Biochemist: How does a nanobody grip a surface that mixes greasy side chains, charges and exposed backbone? The target is a DUF2442 domain-containing protein from Gammaproteobacteria.

Target: MTLPKVSTVIAKPGYILVLKFTDGKTGEVCIAESLHGPLFEPLRKPENFLLAAVDDFGAVYWPLPECNHTPDYAPDALYRMLG

Starting nanobody: QVQLVESGGGLVQAGGSLRLSCAASGRSLEILVSGWFRQAPGKEREFVAVVITIDGSTDYAHSVKGRFTISRDNAKNTVYLQMNSLKPEDTAVYYCAVQFEGPRGQSRFYWGQGTQVTVSS

Co-folded model of the target and the binder:
């Protein structure tokens, strides 16, 4: 079974990610409950959350210049959240 | 490749208005999101406004809601920020940011060089 890969992400207000996967699956997930701890808390700010991007491996990440670590979200976790 | 050109900044008295423009040029790409951010000296960049192309939805920072309006001209690939009732606290460099869907399915933001807005009291 091939691991899921995100092809497109759009971050929307309300901590919502609109996702399209390479296999054609689409949907929206709210990740507000994940936004805690040193890595993810900065994403509660809209100026950070809205910049969600997809890397070459199909993972969602946030390019945050003020942070030492780049938050990312595993594509298989996001895939499961879409049901 | 993709070039974003902001214009419309300048010096204005408190209570005045400015309209910022951000024109995207270069290769034809699918625009997903257009937004405005700002950064005052010594402060972190903050979100100002966003418009999402697929459904036209908008959102604004609490500090500008009711005073600023974001809009797009799809035919010109241009996003606008109409700024009314300006306050000295709005003084900042304003950046447009546009998210494109790449030809390989990647999505990422491109940024303009910024335009200075200065609001005198």
């Amino acid at each position: 079974m091939t691991l899921p890969k995100v092809s497109t992400v759009i971050a929307k207000p309300g901590y919502i990610l609109v996702l399209k996967f390479t296999d054609g699956k689409t949907g929206e997930v709210c990740i507000a409950e994940s936004l805690h701890g040193p890595l993810f808390e900065p994403l509660r700010k809209p100026e950070n959350f809205l910049l969600a991007a997809v890397d070459d491996f199909g993972a969602v990440y946030w390019p945050l210049p003020e942070c030492n670590h780049t938050p990312d979200y595993a594509p298989d976790a996001l895939y499961r959240m879409l049901g | 490749q993709v070039q974003l050109v902001e214009s419309g900044g300048g010096l204005v008295q408190a209570g005045g208005s400015l309209r910022l423009s951000c024109a995207a040029s270069g290769r034809s790409l699918e625009i997903l999101v257009s937004g405005w951010f700002r950064q005052a000296p010594g402060k972190e960049r903050e979100f100002v406004a966003v418009v999402i192309t697929i459904d036209g939805s908008t959102d604004y920072a609490h500090s500008v809601k009711g005073r600023f309006t974001i809009s797009r001209d799809n035919a010109k690939n241009t996003v606008y920020l109409q700024m009314n009732s300006l306050k000295p606290e709005d003084t900042a460099v304003y950046y447009c940011a546009v998210q494109f869907e790449g030809p390989r399915g990647q999505s990422r933001f491109y940024w303009g060089q910024g335009t200075q807005v200065t609001v005198s009291s």

Structural biologist: The site spans strands, loops and a helical patch. All structures and effects here are computed, judged at the interface rather than measured. Numbering is sequential along each chain, with no antibody scheme.

Biochemist: What do the nanobody substitutions V33Y, Q106K and S107W do?

Structural biologist: Val33 grazes target Ile10, Gln106 skims target Ser7, Val54 and Asp56, and Ser107 hydrogen-bonds to target backbone at Val9 and Val54. The modelled interaction gets much weaker, with no reliable pose. Tryptophan may crowd the backbone pairing.

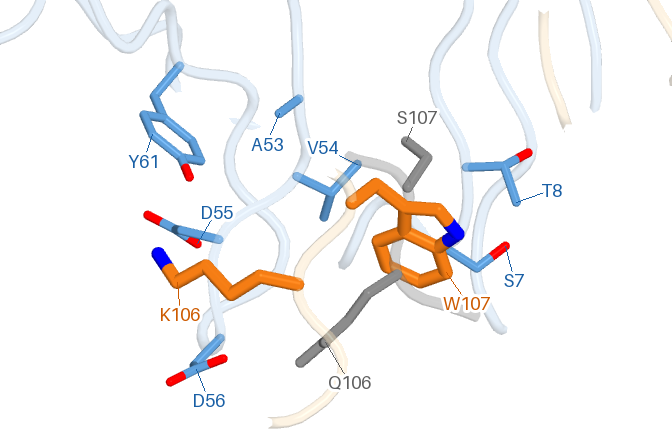
S107W and Q106K near target Val54 and Asp56, with old side chains gray, new ones orange and target residues blue. Throughout, dashed lines are the polar contacts of just the one model drawn; some don't hold up in repeat predictions, and the text doesn't count them.

Biochemist: And E101Q with F109S?

Structural biologist: In CDR3, Glu101 hydrogen-bonds to target Thr8, and Phe109 rests against the target's helical Leu50 and Leu51. This is predicted to impair binding severely. Placement becomes uncertain, perhaps because serine cannot cover those leucines.

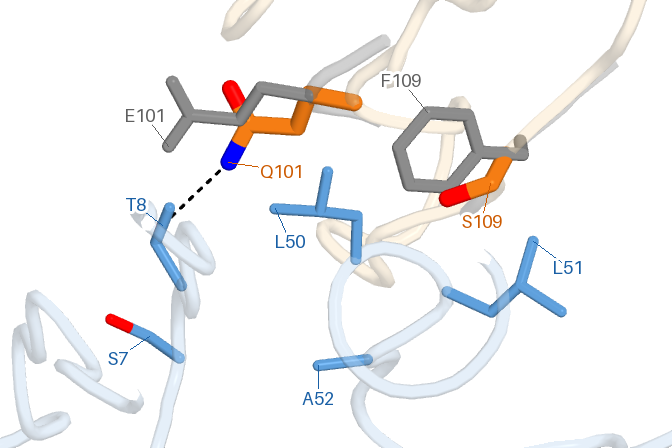
F109S and E101Q near target Thr8, Leu50 and Leu51.

Biochemist: What about L29F and Q99K?

Structural biologist: Leu29 has no steady partner; Gln99 hydrogen-bonds to target backbone at Val9 and Ala52. The modelled interaction gets far weaker, leaving no dependable pose. Lysine probably cannot replace an amide that both donates and accepts hydrogen bonds.

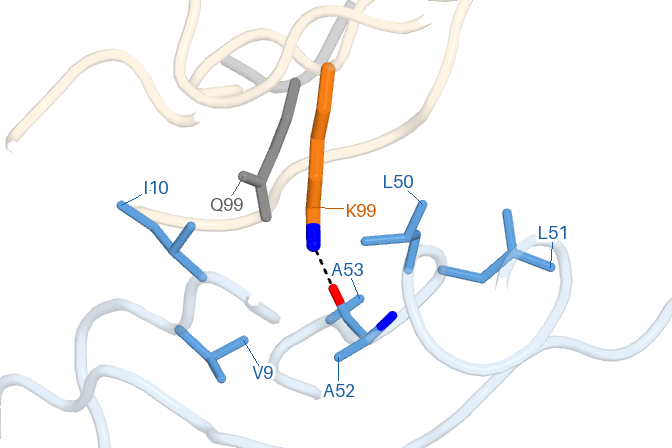
Q99K near target Val9 and Ala52.

Biochemist: Q106G with F109R?

Structural biologist: Gln106 brushes the target, while Phe109 covers its leucines. Predicted binding is badly impaired, and the pose is unresolved. A charge may suit that greasy patch poorly.

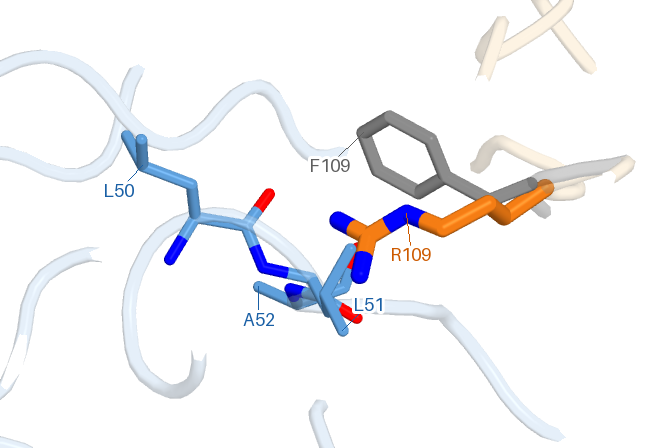
F109R near target Leu50 and Leu51, laid onto the earlier pose.

Biochemist: I54E, Q106N and F109W?

Structural biologist: The latter two replace those same residues; Ile54 in CDR2 has no steady contact. The modelled interaction gets stronger, making this the running best. Trp109 lies against target Leu51 and hydrogen-bonds to backbone at Leu51 and Ala52, plausibly because indole adds a donor to an aromatic surface. Asn106 meets target Asp55 and hydrogen-bonds to Asp56, while Glu54 stays unengaged. Nanobody Val33 also replaces Leu32 against target Ile10. No substitution earns sole credit.

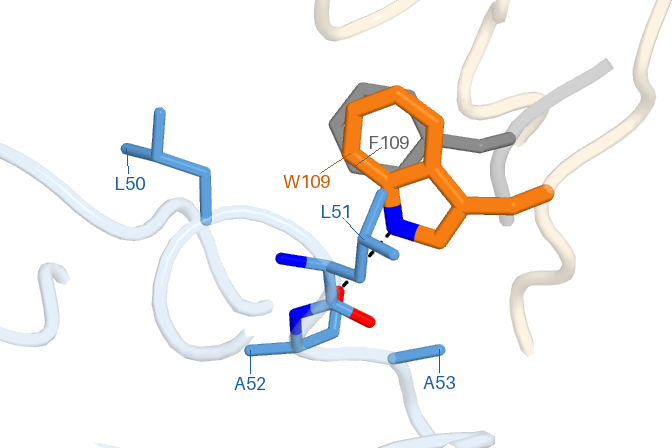
F109W near target Leu51 and Ala52.

Biochemist: On that background, G105L and S107F?

Structural biologist: Gly105 skims target Val6, Ser7 and Val54; Ser107 pairs with that valine's backbone. The pair is predicted to impair binding greatly. No convincing pose emerges, suggesting limited room beside the strand.

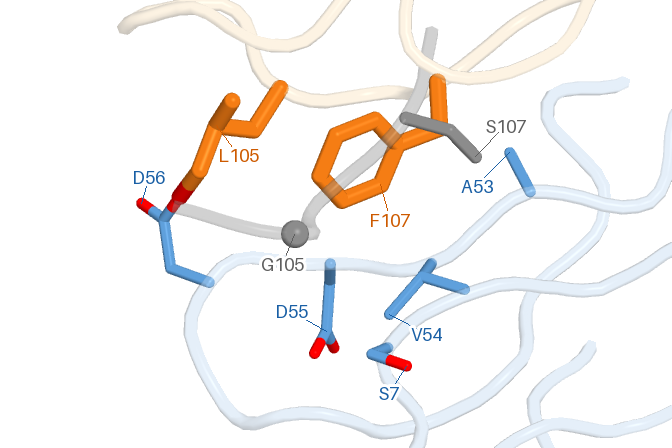
S107F and G105L near target Ser7 and Val54.

Biochemist: Q99D, G105S and S107D?

Structural biologist: Gln99 and Ser107 bond to target backbone, with Gly105 alongside. The modelled interaction gets much weaker and the arrangement uncertain. Aspartates cannot ordinarily donate side-chain hydrogen bonds to backbone carbonyls, which may explain it.

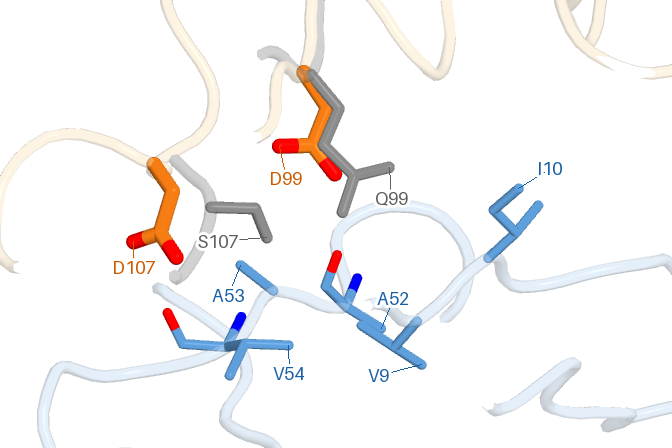
Q99D and S107D near target Val9, Ala52 and Val54, laid onto the earlier pose.

Biochemist: G105L with N106T?

Structural biologist: Gly105 touches lightly, and Asn106 engages target Asp55 and Asp56. Predicted binding suffers heavily, without a trustworthy pose. The loop may need glycine's flexibility, asparagine's amide, or both.

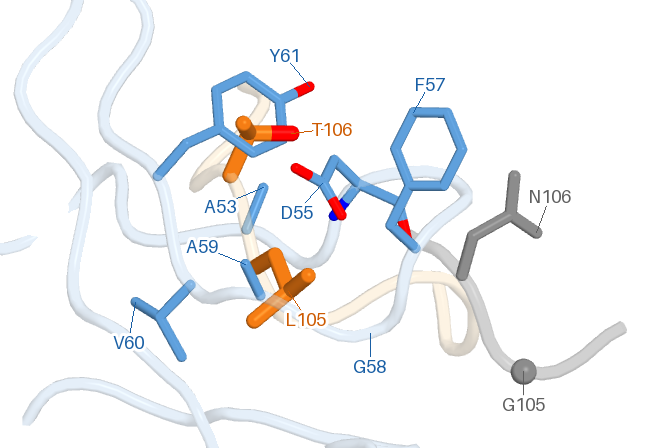
G105L and N106T near target Asp55, laid onto the earlier pose.

Biochemist: D59E, E101F and N106Y?

Structural biologist: Asp59 sits against target Pro13, Glu101 now only grazes Ser7 and Thr8, and Asn106 bonds to Asp56. Together they are predicted to impair binding sharply. The pose is undefined; rings may fit these polar surroundings badly.

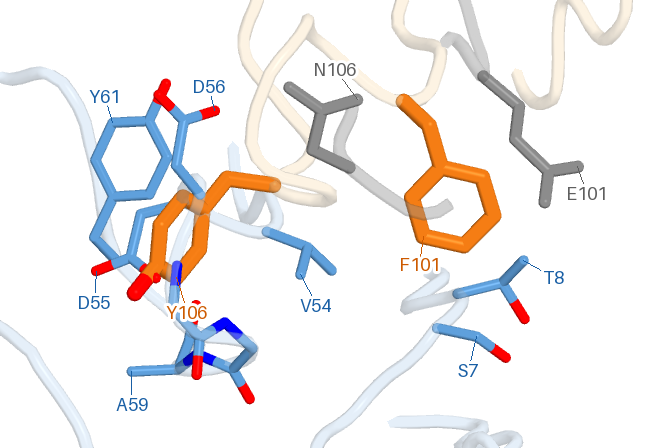
N106Y and E101F near target Thr8 and Asp56, laid onto the earlier pose.

Biochemist: D59S and W109S?

Structural biologist: Asp59 contacts target Pro13; Trp109 holds Leu51 and Ala52. The modelled interaction gets far weaker, with no settled placement. Both variants with serine at 109 fare this way, suggesting the ring matters.

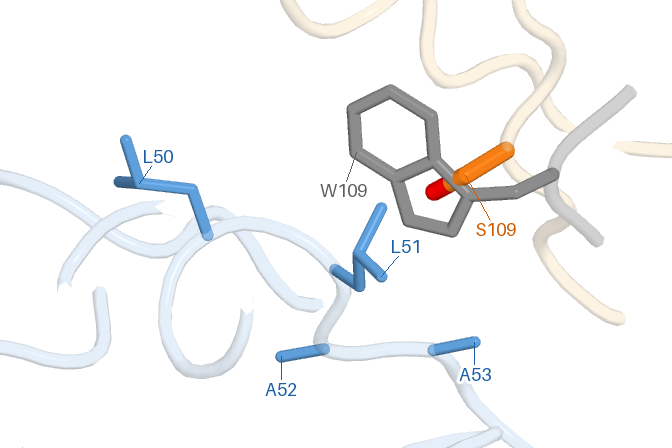
W109S near target Leu51 and Ala52.

Biochemist: G105H and N106Y?

Structural biologist: Gly105 skirts target Val54 while Asn106 meets the aspartates. Expected binding is severely impaired, and no credible pose remains. Adjacent rings could overcrowd this loop.

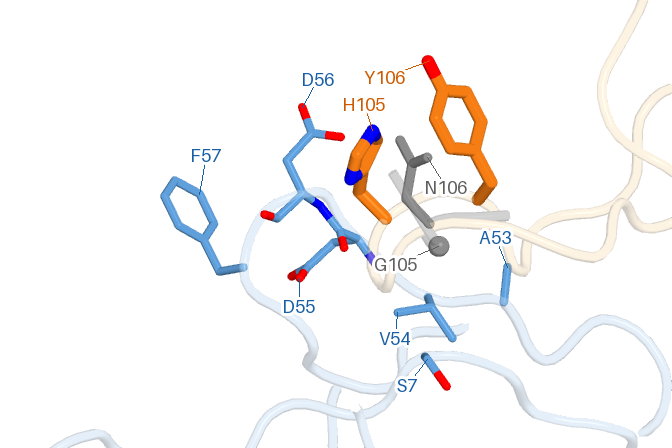
G105H and N106Y near target Val54 and Asp56, laid onto the earlier pose.

Biochemist: S57T with Q99D?

Structural biologist: Ser57 has no steady partner, whereas Gln99 bridges target Val9 and Ala52. The modelled interaction gets much weaker, its geometry again uncertain. Losing glutamine's reach and donor group seems the likelier cause.

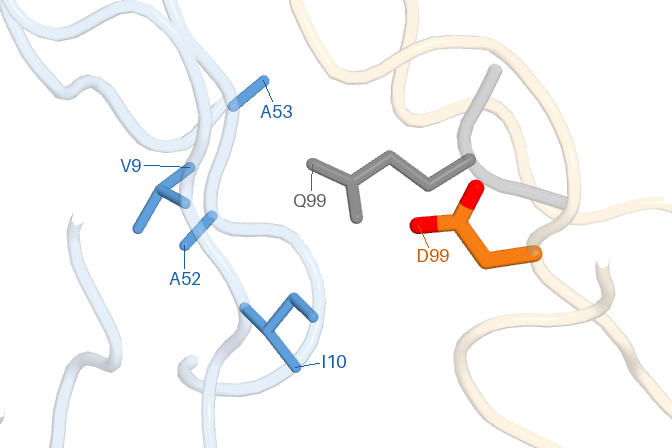
Q99D near target Val9 and Ala52.

Biochemist: V33I, I52V and N106E?

Structural biologist: Val33 and Ile52 lean on target Ile10, Ile52 also on Lys12, and Asn106 bonds to Asp56. The combination is predicted to impair binding greatly. The pose shifts: Ile33 keeps its contact, Val52 scarcely reaches Ile10, and nanobody Phe47 leaves target Glu47. Glu106 sits against both aspartates without the hydrogen bond, probably an unfavorable meeting of acids.

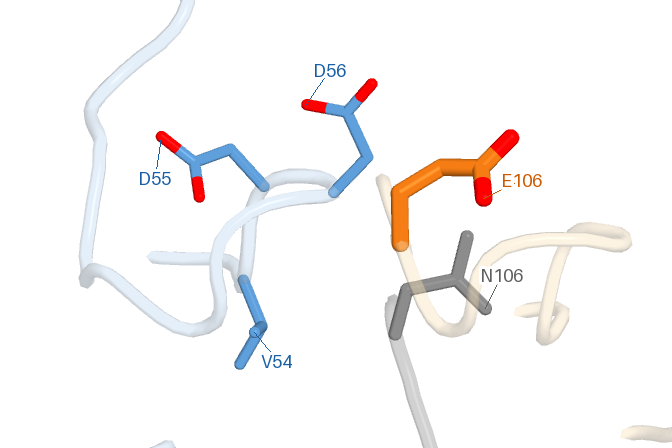
N106E near target Asp55 and Asp56.

Biochemist: L29F and F100V?

Structural biologist: Neither Leu29 in CDR1 nor Phe100 in CDR3 touches the target steadily. This variant is predicted to improve binding and becomes the running best. The replacements make no steady contact either, so contacts cannot explain the gain. Phe29 also accompanied Q99K, which points suspicion at that lysine.

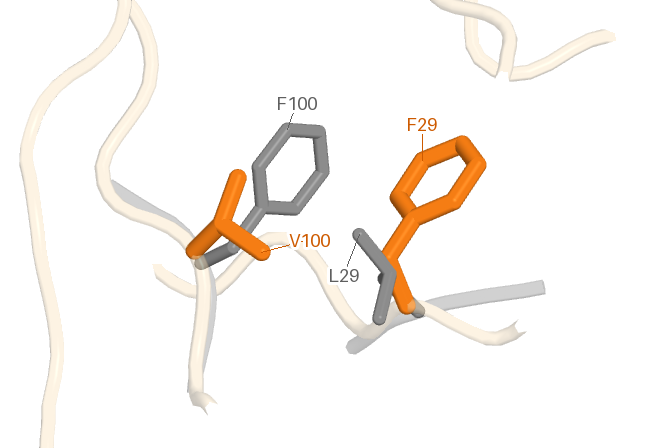
L29F and F100V, with no target residue close enough to draw.

Biochemist: From there, D59S, N106D and R108L?

Structural biologist: Asp59 meets target Pro13, Asn106 bonds to Asp56, and Arg108 brushes Ala53 and Tyr61. The modelled interaction gets far weaker. Ser59 keeps the proline contact and Leu108 grazes Tyr61, but Asp106 puts negative charge beside target Asp56, suggesting repulsion.

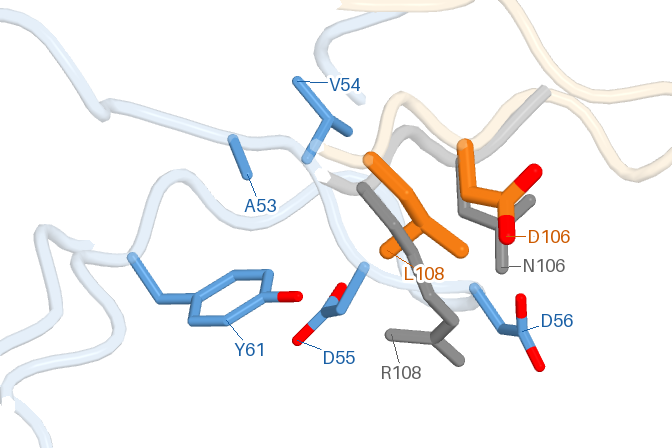
N106D and R108L near target Asp56 and Tyr61.

Biochemist: R104L, G105M and N106I?

Structural biologist: Arg104 forms a salt bridge with target Asp56, Asn106 hydrogen-bonds to it, and Gly105 skims Ser7 and Val54. Predicted binding is heavily impaired. Met105 settles against Ser7, but Leu104 loses contact and Ile106 only brushes the target, probably costing Asp56 its polar partners.

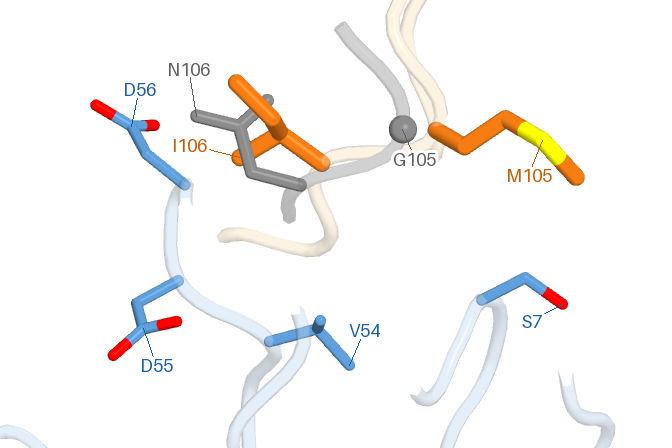
N106I and G105M near target Ser7 and Asp56.

Biochemist: E101D and G105P?

Structural biologist: Both old residues graze target Ser7, and Gly105 also Val54. The modelled interaction gets much weaker. Asp101 brushes Thr8, and Pro105 skims Val54 and Asp56. Such light contacts explain little, though proline may constrain the loop.

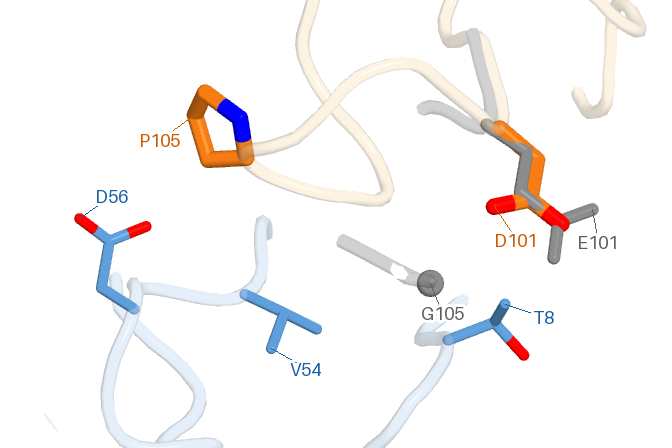
G105P and E101D near target Thr8, Val54 and Asp56, with the old binder laid onto the new pose.

Biochemist: L32M, D59N and S107N?

Structural biologist: Leu32 grazes target Thr8, Asp59 meets Pro13, and Ser107 bonds to Val54 and, through its backbone, Tyr61. These are predicted to impair binding substantially. Met32 disengages and Asn59 keeps its contact. Asn107 retains Val54 and adds a bond to Val9's backbone but loses Tyr61. The contacts do not clearly explain so large a drop.

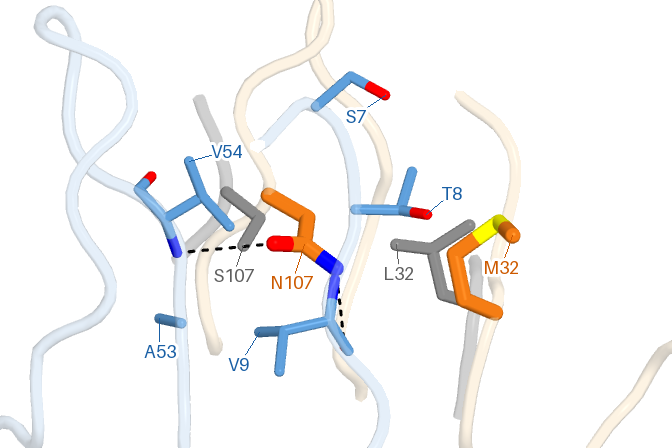
S107N and L32M near target Thr8, Val9 and Val54.

Biochemist: V33A, S107P and R108E?

Structural biologist: Val33 contacts target Ile10, Ser107 pairs with Val54, and Arg108 skims Ala53 and Tyr61. The modelled interaction gets far weaker, with no reliable placement. Proline lacks both the hydroxyl and the backbone NH, which probably disrupts the pairing.

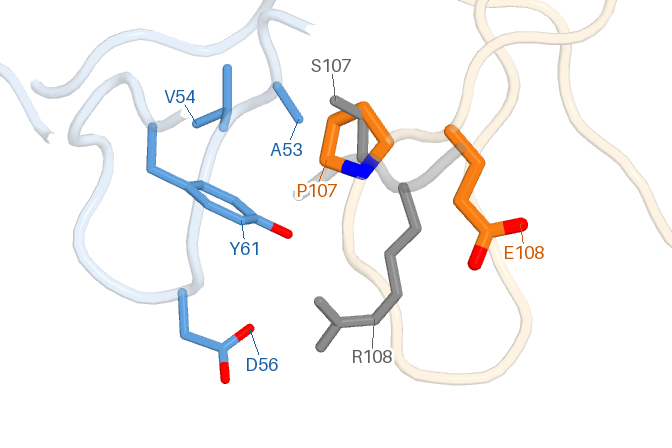
S107P and R108E near target Val54 and Tyr61.

Biochemist: Which design is best overall?

Structural biologist: The one carrying L29F, I54E, F100V, Q106N and F109W. Its modelled interaction is far stronger than the start's, with moderate confidence in the interface.

Final nanobody: QVQLVESGGGLVQAGGSLRLSCAASGRSFEILVSGWFRQAPGKEREFVAVVITEDGSTDYAHSVKGRFTISRDNAKNTVYLQMNSLKPEDTAVYYCAVQVEGPRGNSRWYWGQGTQVTVSS

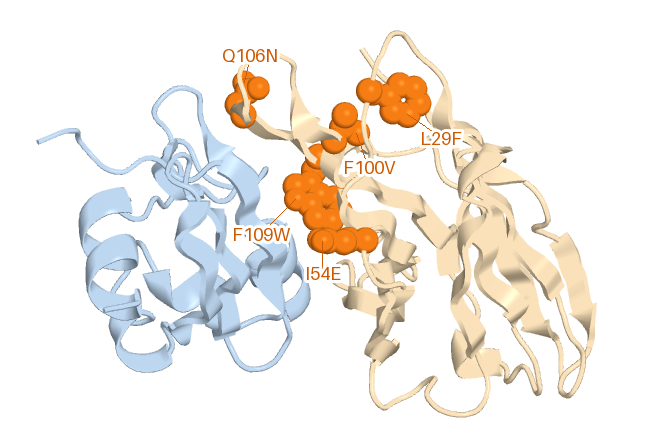
The final complex, target pale blue and binder pale orange, with changed side chains as orange spheres.

Biochemist: So what does this target want?

Structural biologist: The predictions favor a CDR3 that satisfies target backbone: glutamine at 99 for Val9 and Ala52, small serine at 107 for Val54, and tryptophan at 109 for Leu51 and Ala52. Target Asp56 suits hydrogen-bond donors, nanobody Arg104 and Asn106, with flexible Gly105 between them.

Around that core, nanobody Val33 and Ile52 cover target Ile10, framework Phe37, Phe47 and Trp111 cover the helical patch, Asp59 meets target Pro13, and Glu44 pairs with target Lys45. The predictions disfavor acids at 106, charge at 99, bulk or proline at 105 and 107, and losing the ring at 109. Since substitutions always came in groups, each preference remains an inference.